# Side-chain swaps in a minibinder against a cyanobacterial DUF3598 protein

The target was a DUF3598 family protein from Cyanobacteriota.

Target sequence: MKPDLTEPYVQSDPLNSPYPIPWNWVLETHAELVANQSFGFRYYRSQSLVSPDGKYAAYSRIQLQGQPELYRSRISSVMFIENLQTGHLRIITASSPLANHHNDDKLSGAIAILIPVSWTESSDRLLGRQFEGFFNSSDGSDYAVIWDRNQNTVTTLAPERIHYTNALLLGWSQANPDQVLFQAGELGNEYWPMWSVEPNGYTALTFEDEPMVYGESVEHIWSGSQARW

Starting binder: HLSPEELKKIAEEFLKLFKKILDKKTYKEIKEAFEIDGFWLSLEKAKELIKNLEKGRKRTKDPEIKEVADQILQILNMVLEDLEESERRRR

Modelled complex:
Amino acid sequence: MKPDLTEPYVQSDPLNSPYPIPWNWVLETHAELVANQSFGFRYYRSQSLVSPDGKYAAYSRIQLQGQPELYRSRISSVMFIENLQTGHLRIITASSPLANHHNDDKLSGAIAILIPVSWTESSDRLLGRQFEGFFNSSDGSDYAVIWDRNQNTVTTLAPERIHYTNALLLGWSQANPDQVLFQAGELGNEYWPMWSVEPNGYTALTFEDEPMVYGESVEHIWSGSQARW
Amino acid sequence: HLSPEELKKIAEEFLKLFKKILDKKTYKEIKEAFEIDGFWLSLEKAKELIKNLEKGRKRTKDPEIKEVADQILQILNMVLEDLEESERRRR
């Protein structure tokens, strides 16, 4: 048995996703901010995900706004598509379910992390993982963020009209390439069923589908303002 | 502190702020960069946005507008670094 993870740089992930957010960086960076009493902003840059046709690369920048207690800190992110021919950047935004609860004054400790996961095989769409949750909660869940190259539009998807506490993004559907696969279920259950989600949000239970990912992850050697351990 | 929804709201307030503190030509160029190009930014456009936003920030007396401008400048300066790296790679 040979796992796909052969290096010591595997990040912890709140959902045990195959596409981990940089959770170790979050925890270690906050510990450093506390030790140095240098609270403020710290930045992380994800690896770039190059499209199969080699024309685009997707990456994200993640901001930690550190507070003395971790549960009061805040994480936000922005994803970018780089056109490798022109060097121009497309800024990717997503609708946030947490932002839709504007009457909740207690958004301290909110986590919103958007990272690229996969292109389609044809390179015509990019799938990103938007993880949202809170530091002091098991409520974290994934959303799919999809950029459509031909229309230059962004949509946000999650399983609809099913009951779940957590959703885990898996990738593109092999059986129906326009659809996205999630596992979604209730906290405490040992098994979460797999669901397919259409571009319009229609959600169906699926049994013999497999998640697919495409594109090449490359190490980005230009770290910019990213904090280092 | 910038979720995707918060970024979209700030961009909208940005355009209102820019209209108040920039000349008409510069405002049109910023509006075009955000609307016509579908949020595509070139190196030259990013430099123009930063310069004009810094100028507008210095002119305003409203501390809330200054704070919003500072947040947006922080993001744009990171974007500028990325655009400069991209240009070096393309030659």
């Amino acid at each position: 048995m040979k796992p796909d993870l052969t290096e010591p740089y595997v990040q912890s992930d709140p959902l045990n996703s195959p596409y981990p957010i940089p959770w170790n960086w979050v925890l270690e960076t906050h510990a450093e901010l506390v030790a140095n009493q240098s609270f403020g902003f710290r930045y992380y840059r994800s690896q770039s995900l190059v499209s199969p046709d080699g024309k685009y690369a997707a990456y994200s920048r993640i901001q930690l706004q550190g507070q003395p207690e971790l549960y009061r800190s805040r994480i936000s992110s922005v994803m970018f598509i780089e056109n490798l021919q022109t060097g121009h950047l497309r800024i990717i935004t997503a609708s946030s379910p947490l932002a839709n609860h504007h009457n909740d004054d207690k958004l301290s400790g909110a986590i919103a992390i958007l990272i690229p996961v996969s292109w389609t095989e044809s390179s015509d769409r990019l799938l990103g993982r938007q993880f949202e949750g809170f530091f002091n909660s098991s409520d974290g869940s994934d959303y799919a963020v999809i950029w459509d190259r031909n229309q230059n539009t962004v949509t946000t998807l999650a399983p609809e009209r099913i009951h779940y506490t957590n959703a885990l993004l898996l990738g593109w559907s092999q059986a129906n390439p326009d659809q996205v696969l999630f596992q979604a279920g209730e906290l405490g259950n040992e098994y979460w069923p797999m669901w397919s989600v259409e571009p319009n949000g229609y959600t169906a239970l699926t049994f013999e589908d497999e998640p697919m990912v495409y594109g090449e992850s490359v190490e980005h050697i230009w770290s910019g303002s990213q904090a280092r351990w | 502190h910038l979720s995707p929804e918060e970024l979209k709201k700030i961009a909208e307030e940005f355009l209102k702020l820019f209209k108040k503190i920039l000349d008409k030509k510069t405002y049109k160029e910023i509006k075009e960069a955000f609307e016509i190009d579908g949020f595509w930014l070139s190196l030259e456009k990013a430099k123009e946005l930063i310069k004009n936003l810094e100028k507008g920030r210095k002119r305003t007396k409203d501390p809330e507008i200054k704070e919003v401008a500072d947040q947006i400048l922080q993001i744009l300066n990171m974007v500028l670094e990325d655009l400069e790296e991209s240009e070096r790679r393309r030659r």

Every structure and binding effect described here was computed, and none was measured.

## 1. F39→Y and W40→Y

Both swaps fell in a binder loop. F39 lay against target R90 and paired backbones with I91, while W40 nestled among target Y56, I81, N83, H88, L89, R90 and W147. Next to the starting design, this mutant was predicted to bind far worse.

No reliable binding pose emerged. A smaller ring with a hydroxyl may suit the tryptophan's pocket poorly, although F39→Y could share the blame. The start remained the incumbent, the best design so far.

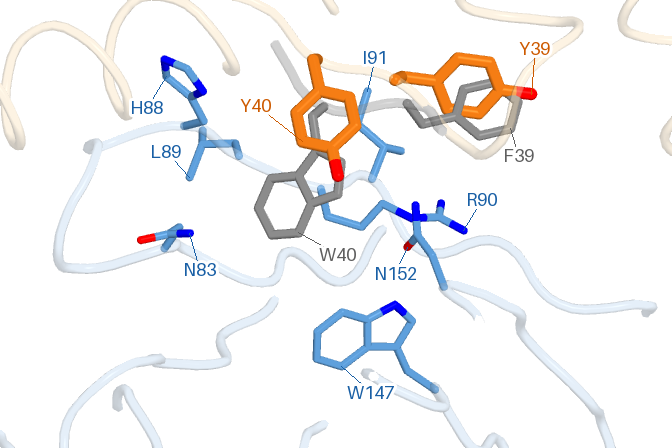
W40→Y and F39→Y laid onto the earlier pose, with old side chains gray, new ones orange, and target residues including H88, R90 and W147 blue. Dashes in these pictures mark polar contacts in a single prediction; the discussion ignores those that don't recur across predictions.

## 2. H1→K

The binder's N-terminal H1 hydrogen-bonded through its backbone to target Q63. Modelling H1→K suggested poorer binding, and the swap was dropped.

The mutant could not be placed with confidence. Lysine's positive charge may have been unwelcome near target R74.

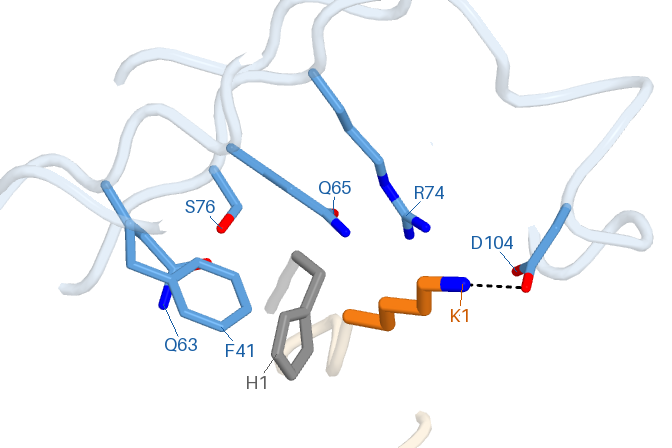
H1→K near target F41, Q63, R74 and D104.

## 3. H1→L

The same histidine, with its backbone bond to target Q63, became leucine. This rendered the binder neither more nor less potent in the prediction, so the incumbent stayed.

The pose shifted, but L1 kept the bond and also rested against Q63. A backbone bond needs no particular side chain, which may be why an uncharged replacement was tolerated.

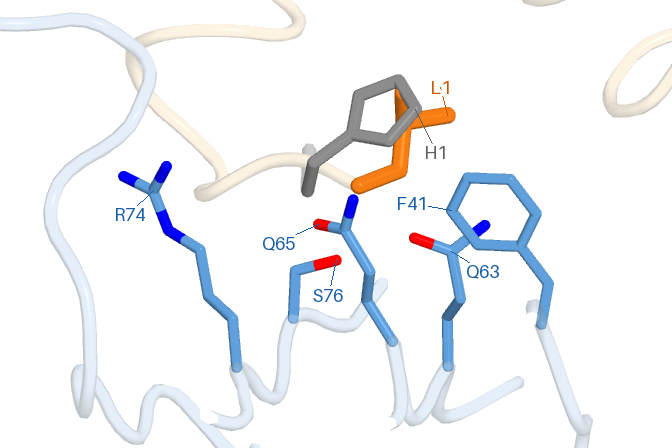
H1→L beside target F41, Q63 and R74.

## 4. L83→F and R90→E

In binder helix 4, L83 touched target L89, and the binder's R90 lay against target T86 and G87, hydrogen-bonding to the T86 backbone. The pair was predicted to be a large setback and was discarded.

There was no trustworthy pose to inspect. Glutamate cannot donate a hydrogen bond as arginine does, and phenylalanine may have been too bulky, so either swap could have been responsible.

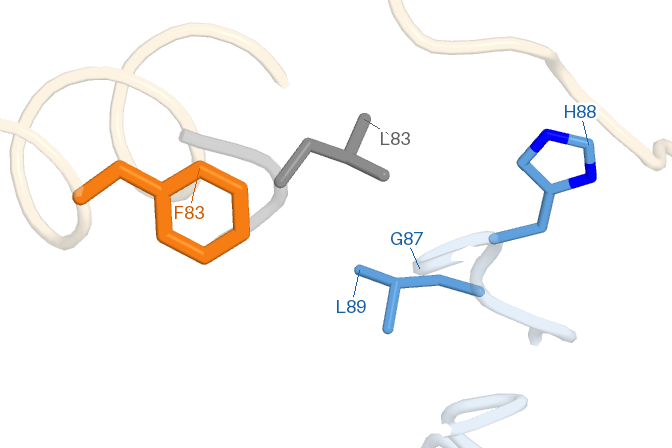
L83→F laid onto the earlier pose, by target G87, H88 and L89.

## 5. E85→S

Binder E85, in helix 4, leaned on target W222. Compared with the incumbent, the serine mutant was expected to bind worse, so E85 stayed.

The complex had no dependable pose. Serine may be too short to reach the tryptophan, and it also supports a helix less well than glutamate.

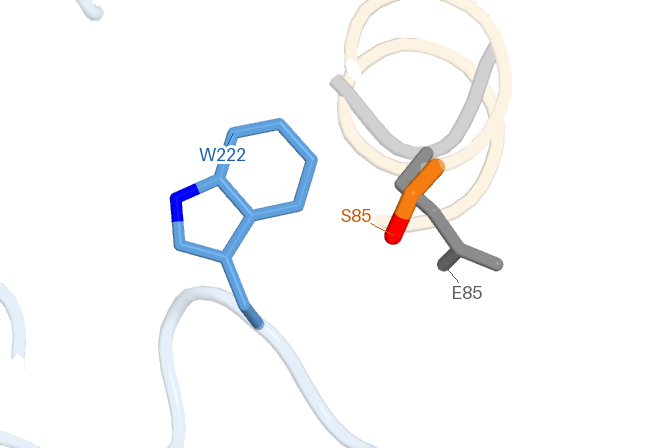
E85→S next to target W222.

## 6. H1→M and F14→R

Binder H1 had its backbone bond to target Q63, while F14 in helix 1 had no lasting target contact. The calculations suggested far better binding, and this mutant became the incumbent.

M1 now sat against target E132, and R14 lay along target L98, hydrogen-bonding to its backbone. Binder L15 and I72 also reached L98, and binder I10 met target A99. Arginine may have helped anchor helix 1 on this hydrophobic patch, but neither swap was tested alone.

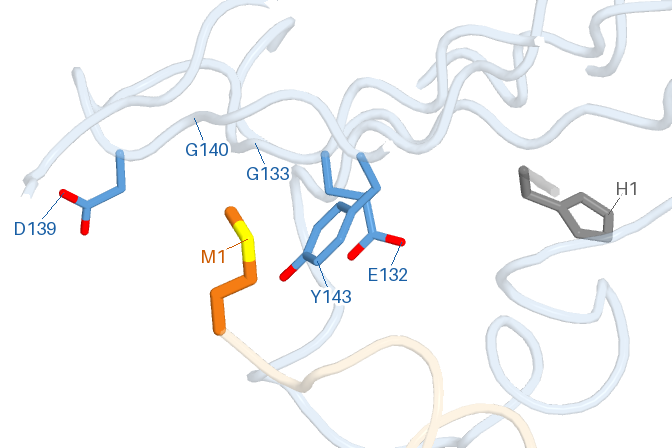
H1→M, with the old binder laid onto the new pose, near target E132, G133 and Y143.

## 7. L83→Y

In the new incumbent, L83 of helix 4 contacted target H88 and L89. L83→Y rendered the binder far less potent in the model and was rejected.

Y83 kept only L89. Binder S42, I75 and E85 lost their respective contacts with target H88, P97 and S223, although others formed, including a salt bridge from binder E67 to target R74. The large ring probably fitted badly and disturbed the surrounding interface.

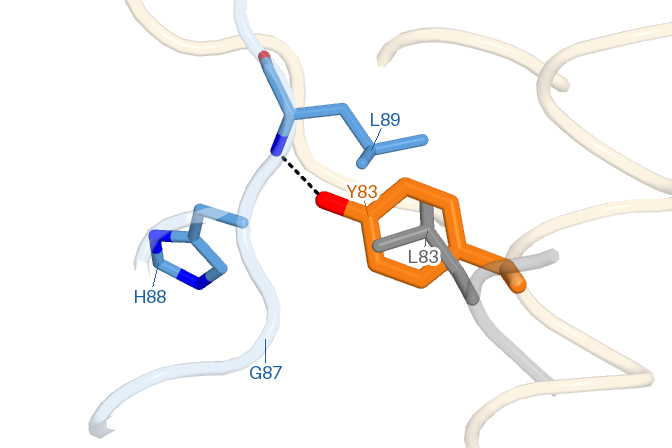
L83→Y against target G87, H88 and L89.

## 8. A33→L and V79→A

Binder A33 in helix 2 only grazed target R90 and I91, while V79 in helix 4 touched target F80 and I91. The pair was a predicted improvement and was carried forward.

L33 now reached target I91, and A79 retained F80. Binder M78 also met target F80, and the binder's E35 backbone bonded to target R90, though a few contacts elsewhere disappeared. Enlarging one side chain while trimming the other may have seated the binder better on the target's strands.

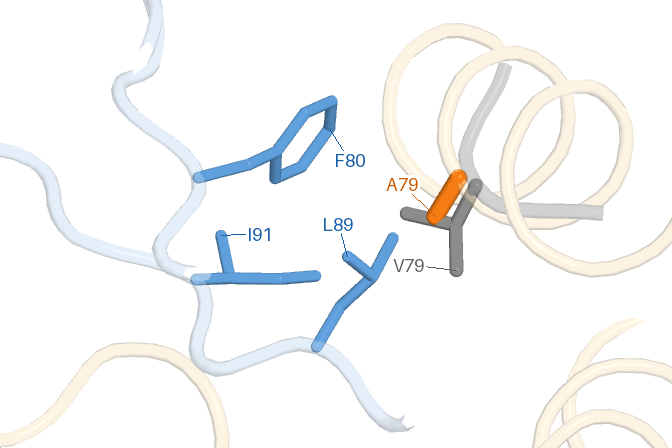
V79→A facing target F80, L89 and I91.

## 9. M78→W and L83→I

On binder helix 4, M78 covered target Y43, R61 and F80, and L83 touched target H88 and L89. This mutant was computed to bind about as well as the incumbent, which stayed.

W78 added target V78 to methionine's partners, while I83 held only L89. Position 78 apparently had room for a large ring, though a gain from one swap could have masked a loss from the other.

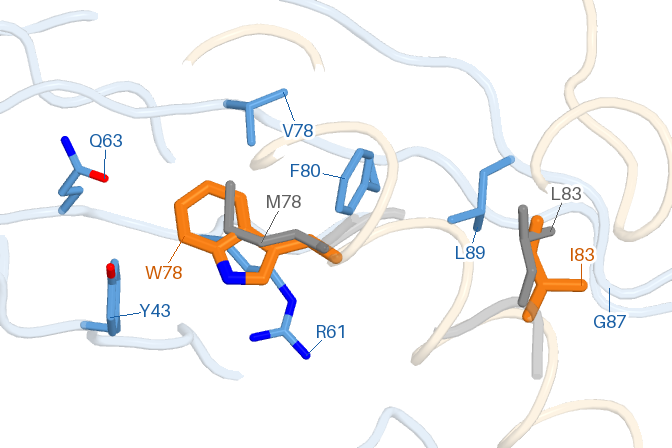
M78→W and L83→I with target Y43, R61, V78, F80 and L89.

## 10. S3→T and I36→A

Both positions lay in binder loops. S3 brushed target Y143, and I36 made backbone hydrogen bonds with target R90 and V154. Modelling suggested essentially unchanged binding, and neither swap was kept.

T3 had no steady partner, but A36 preserved both bonds. The isoleucine side chain therefore seemed to contribute little.

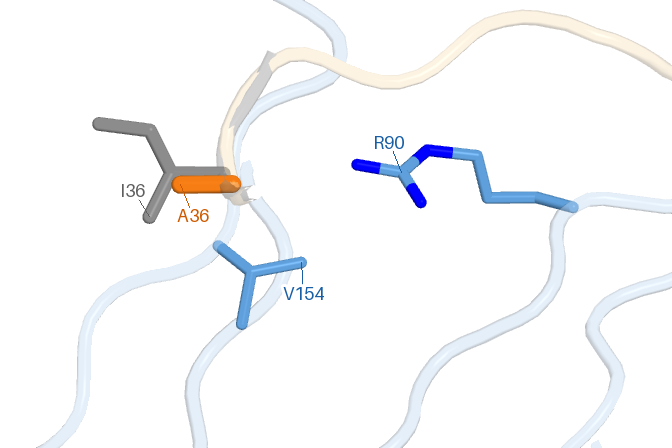
I36→A beside target R90 and V154.

## 11. R14→K and E81→D

Binder R14 touched target L98 and H101 and bonded to both backbones. E81 in helix 4 formed a salt bridge with target R61 and a hydrogen bond with S225. The swaps left predicted potency about the same, and the incumbent stood.

K14 still touched L98 but made neither bond, and D81 lost steady contact. Those polar interactions appeared dispensable, at least with a long, positive side chain remaining at position 14.

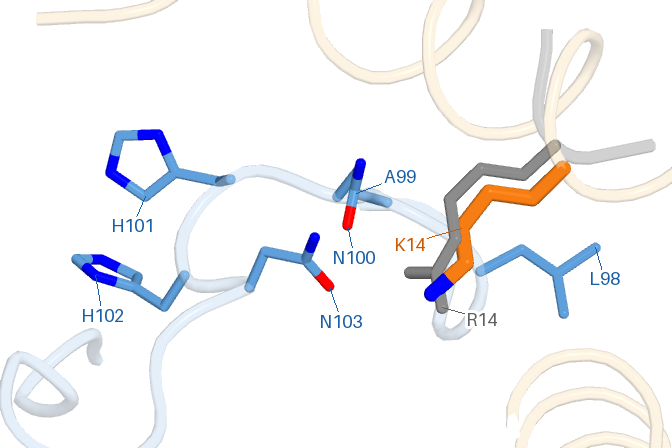
R14→K near target L98, A99 and H101.

## 12. F39→A and M78→A

Binder loop residue F39 now only skimmed target L89, R90 and N152, while M78 rested on target Y43, R61 and F80. The double alanine mutant was likely a wash, by the prediction, and was not adopted.

A39 remained marginal, and A78 touched target R61 and W229. Neither large side chain seemed essential, although new contacts, such as binder E81 with target R228, may have compensated.

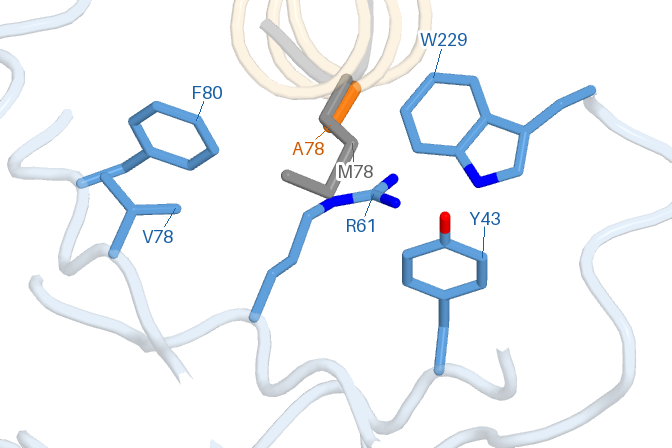
M78→A among target Y43, R61, F80 and W229.

## 13. W40→F and N77→S

Binder W40 filled the pocket that included target Y56, I81 and W147, whereas N77 in helix 4 had no regular partner. Next to the incumbent, the mutant was predicted to bind about equally well and did not replace it.

F40 reached all the same target residues, and S77 stayed out of contact. Since a smaller ring sufficed here, the first mutant may have suffered from a tyrosine hydroxyl at either position, though it was built on a different background.

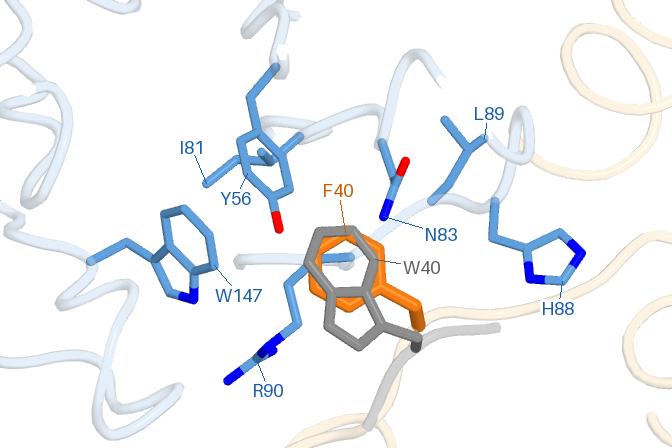
W40→F surrounded by target Y56, I81, H88, R90 and W147.

## 14. I36→D

Binder loop residue I36 held target R90 and V154 through its backbone. Modelling I36→D suggested better binding, making this the incumbent.

D36 kept both bonds and also settled against V154. Binder F34, E64 and E67 gained contacts with target L98, H101 and H102 respectively, while binder L33 and F34 let go of target I91. Because alanine had changed little here, smaller size alone was an unlikely cause. A negative charge near target R90 may have helped, although no salt bridge appeared.

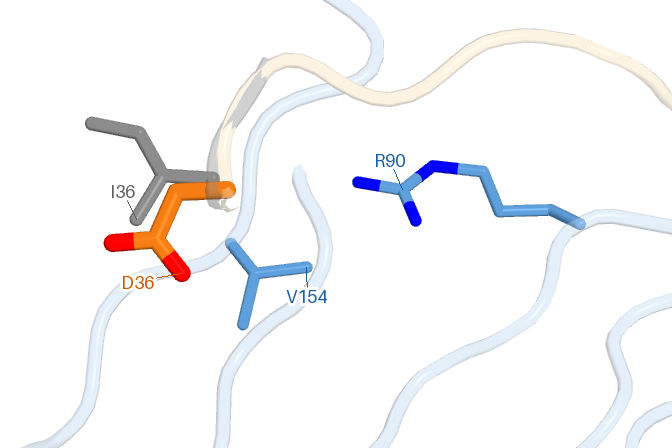
I36→D beside target R90 and V154.

## 15. A79→Q

A79 in binder helix 4 sat against target F80. A79→Q rendered the binder far less potent by computation, so alanine stayed.

Q79 reached target F80, L89 and I91, but binder A11, E35 and E64 lost their respective contacts with target A99, R90 and H101. Wedging a long polar side chain into this hydrophobic spot probably cost more than the added contact returned.

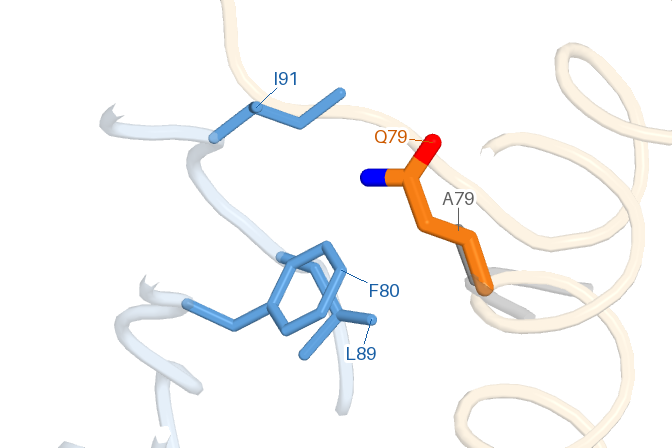
A79→Q facing target F80, L89 and I91.

## 16. G38→W and I75→W

Binder loop residue G38 made a backbone bond to target N152, and I75 in helix 4 touched target V78 and I91. The pair was predicted to be a major setback and was dropped.

W38 hardly met N152, and W75 kept V78 but exchanged I91 for target T93 and P97. Binder D36 also lost its bond to target R90. The loop may need glycine's flexibility, or the ring at 75 may have crowded the interface.

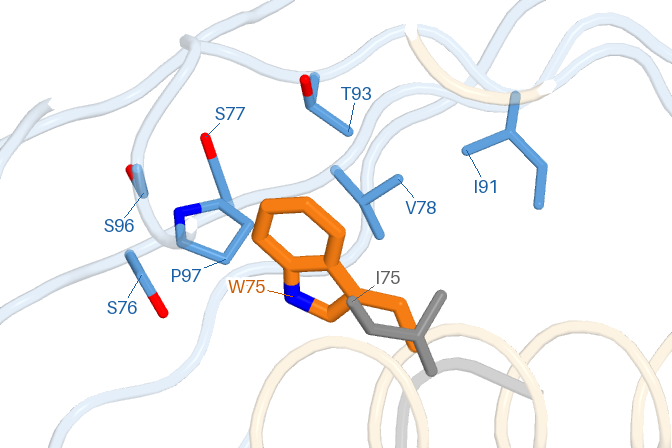
I75→W near target V78, I91, T93 and P97.

## 17. R14→L and E67→S

Binder R14 bonded to the target's L98 backbone and touched H101. E67 in helix 4 lay against target H102 and bonded to its backbone. Relative to the incumbent, the mutant was expected to bind far worse and was rejected.

It adopted a different pose, with L14 out of steady contact and S67 just brushing target S96 and N100. Removing both long polar side chains probably loosened the hold on this stretch of the target, but their separate effects were unknown.

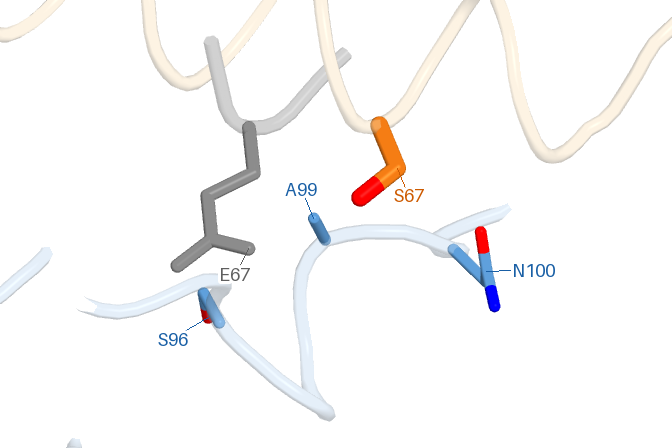
E67→S, with the old binder laid onto the new pose, near target S96, A99 and N100.

## 18. F34→I and E64→R

F34 in binder helix 2 contacted target T93 and L98, and E64 in helix 4 touched target H101. The calculations suggested far poorer binding, and neither swap was kept.

The pose shifted, and neither new residue found a stable partner. Binder M1 lost target E132 and F134, and binder L7 lost target A99. Isoleucine's shorter reach, the charge reversal or both may have unseated the binder.

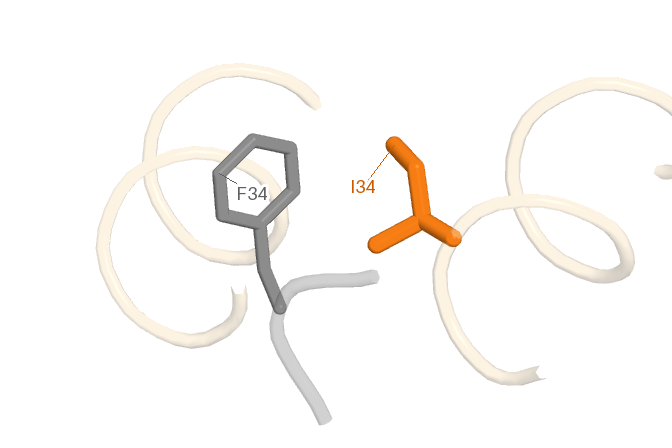
F34→I, with the old binder laid onto the new pose and no target residue close enough to draw.

## What the predictions favor

The best design overall was mutant 14, which carried H1→M, F14→R, A33→L, I36→D and V79→A and was predicted to bind far better than the start.

Final binder: MLSPEELKKIAEERLKLFKKILDKKTYKEIKELFEDDGFWLSLEKAKELIKNLEKGRKRTKDPEIKEVADQILQILNMALEDLEESERRRR

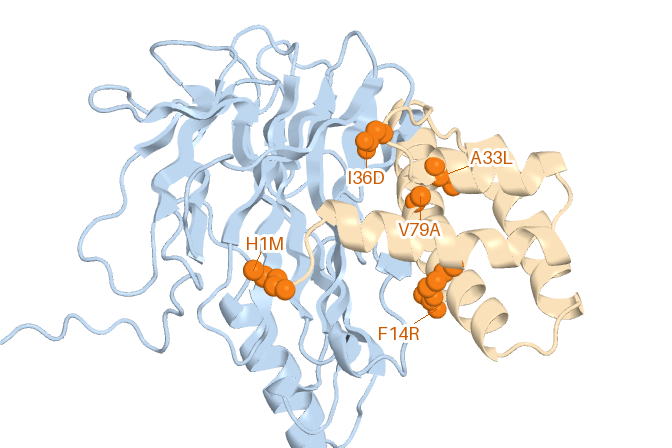
The final complex, with the target pale blue, the binder pale orange and side chains that differ from the start as orange spheres.

Three regions carried the modelled interface. In the binder loop, the predictions favored tryptophan or phenylalanine at 40, in the pocket around target Y56, I81 and W147, and aspartate at 36 near target R90. Backbone bonds tied this loop to target L89, R90, N152 and V154.

Along binder helix 4, they favored a small nonpolar residue at 79 against target F80 and aliphatic side chains at 75 and 83, while position 78 seemed tolerant. Binder D82 paired with target Y59 and R61 in both the first and final designs but was never varied.

Around target L98 to H102, they favored hydrophobic contacts from binder helix 1 and F34, a long positive residue at 14, and keeping the glutamates at 64 and 67, with binder M1 lying on target E132 and F134. That evidence came from paired swaps, so individual assignments were less certain.

The clearest things to avoid in the binder were glutamine at 79 and tyrosine at 83, followed by lysine at 1 and serine at 85. Tyrosines at 39 and 40, tryptophans at 38 and 75, and L83→F with R90→E were strongly disfavored as pairs.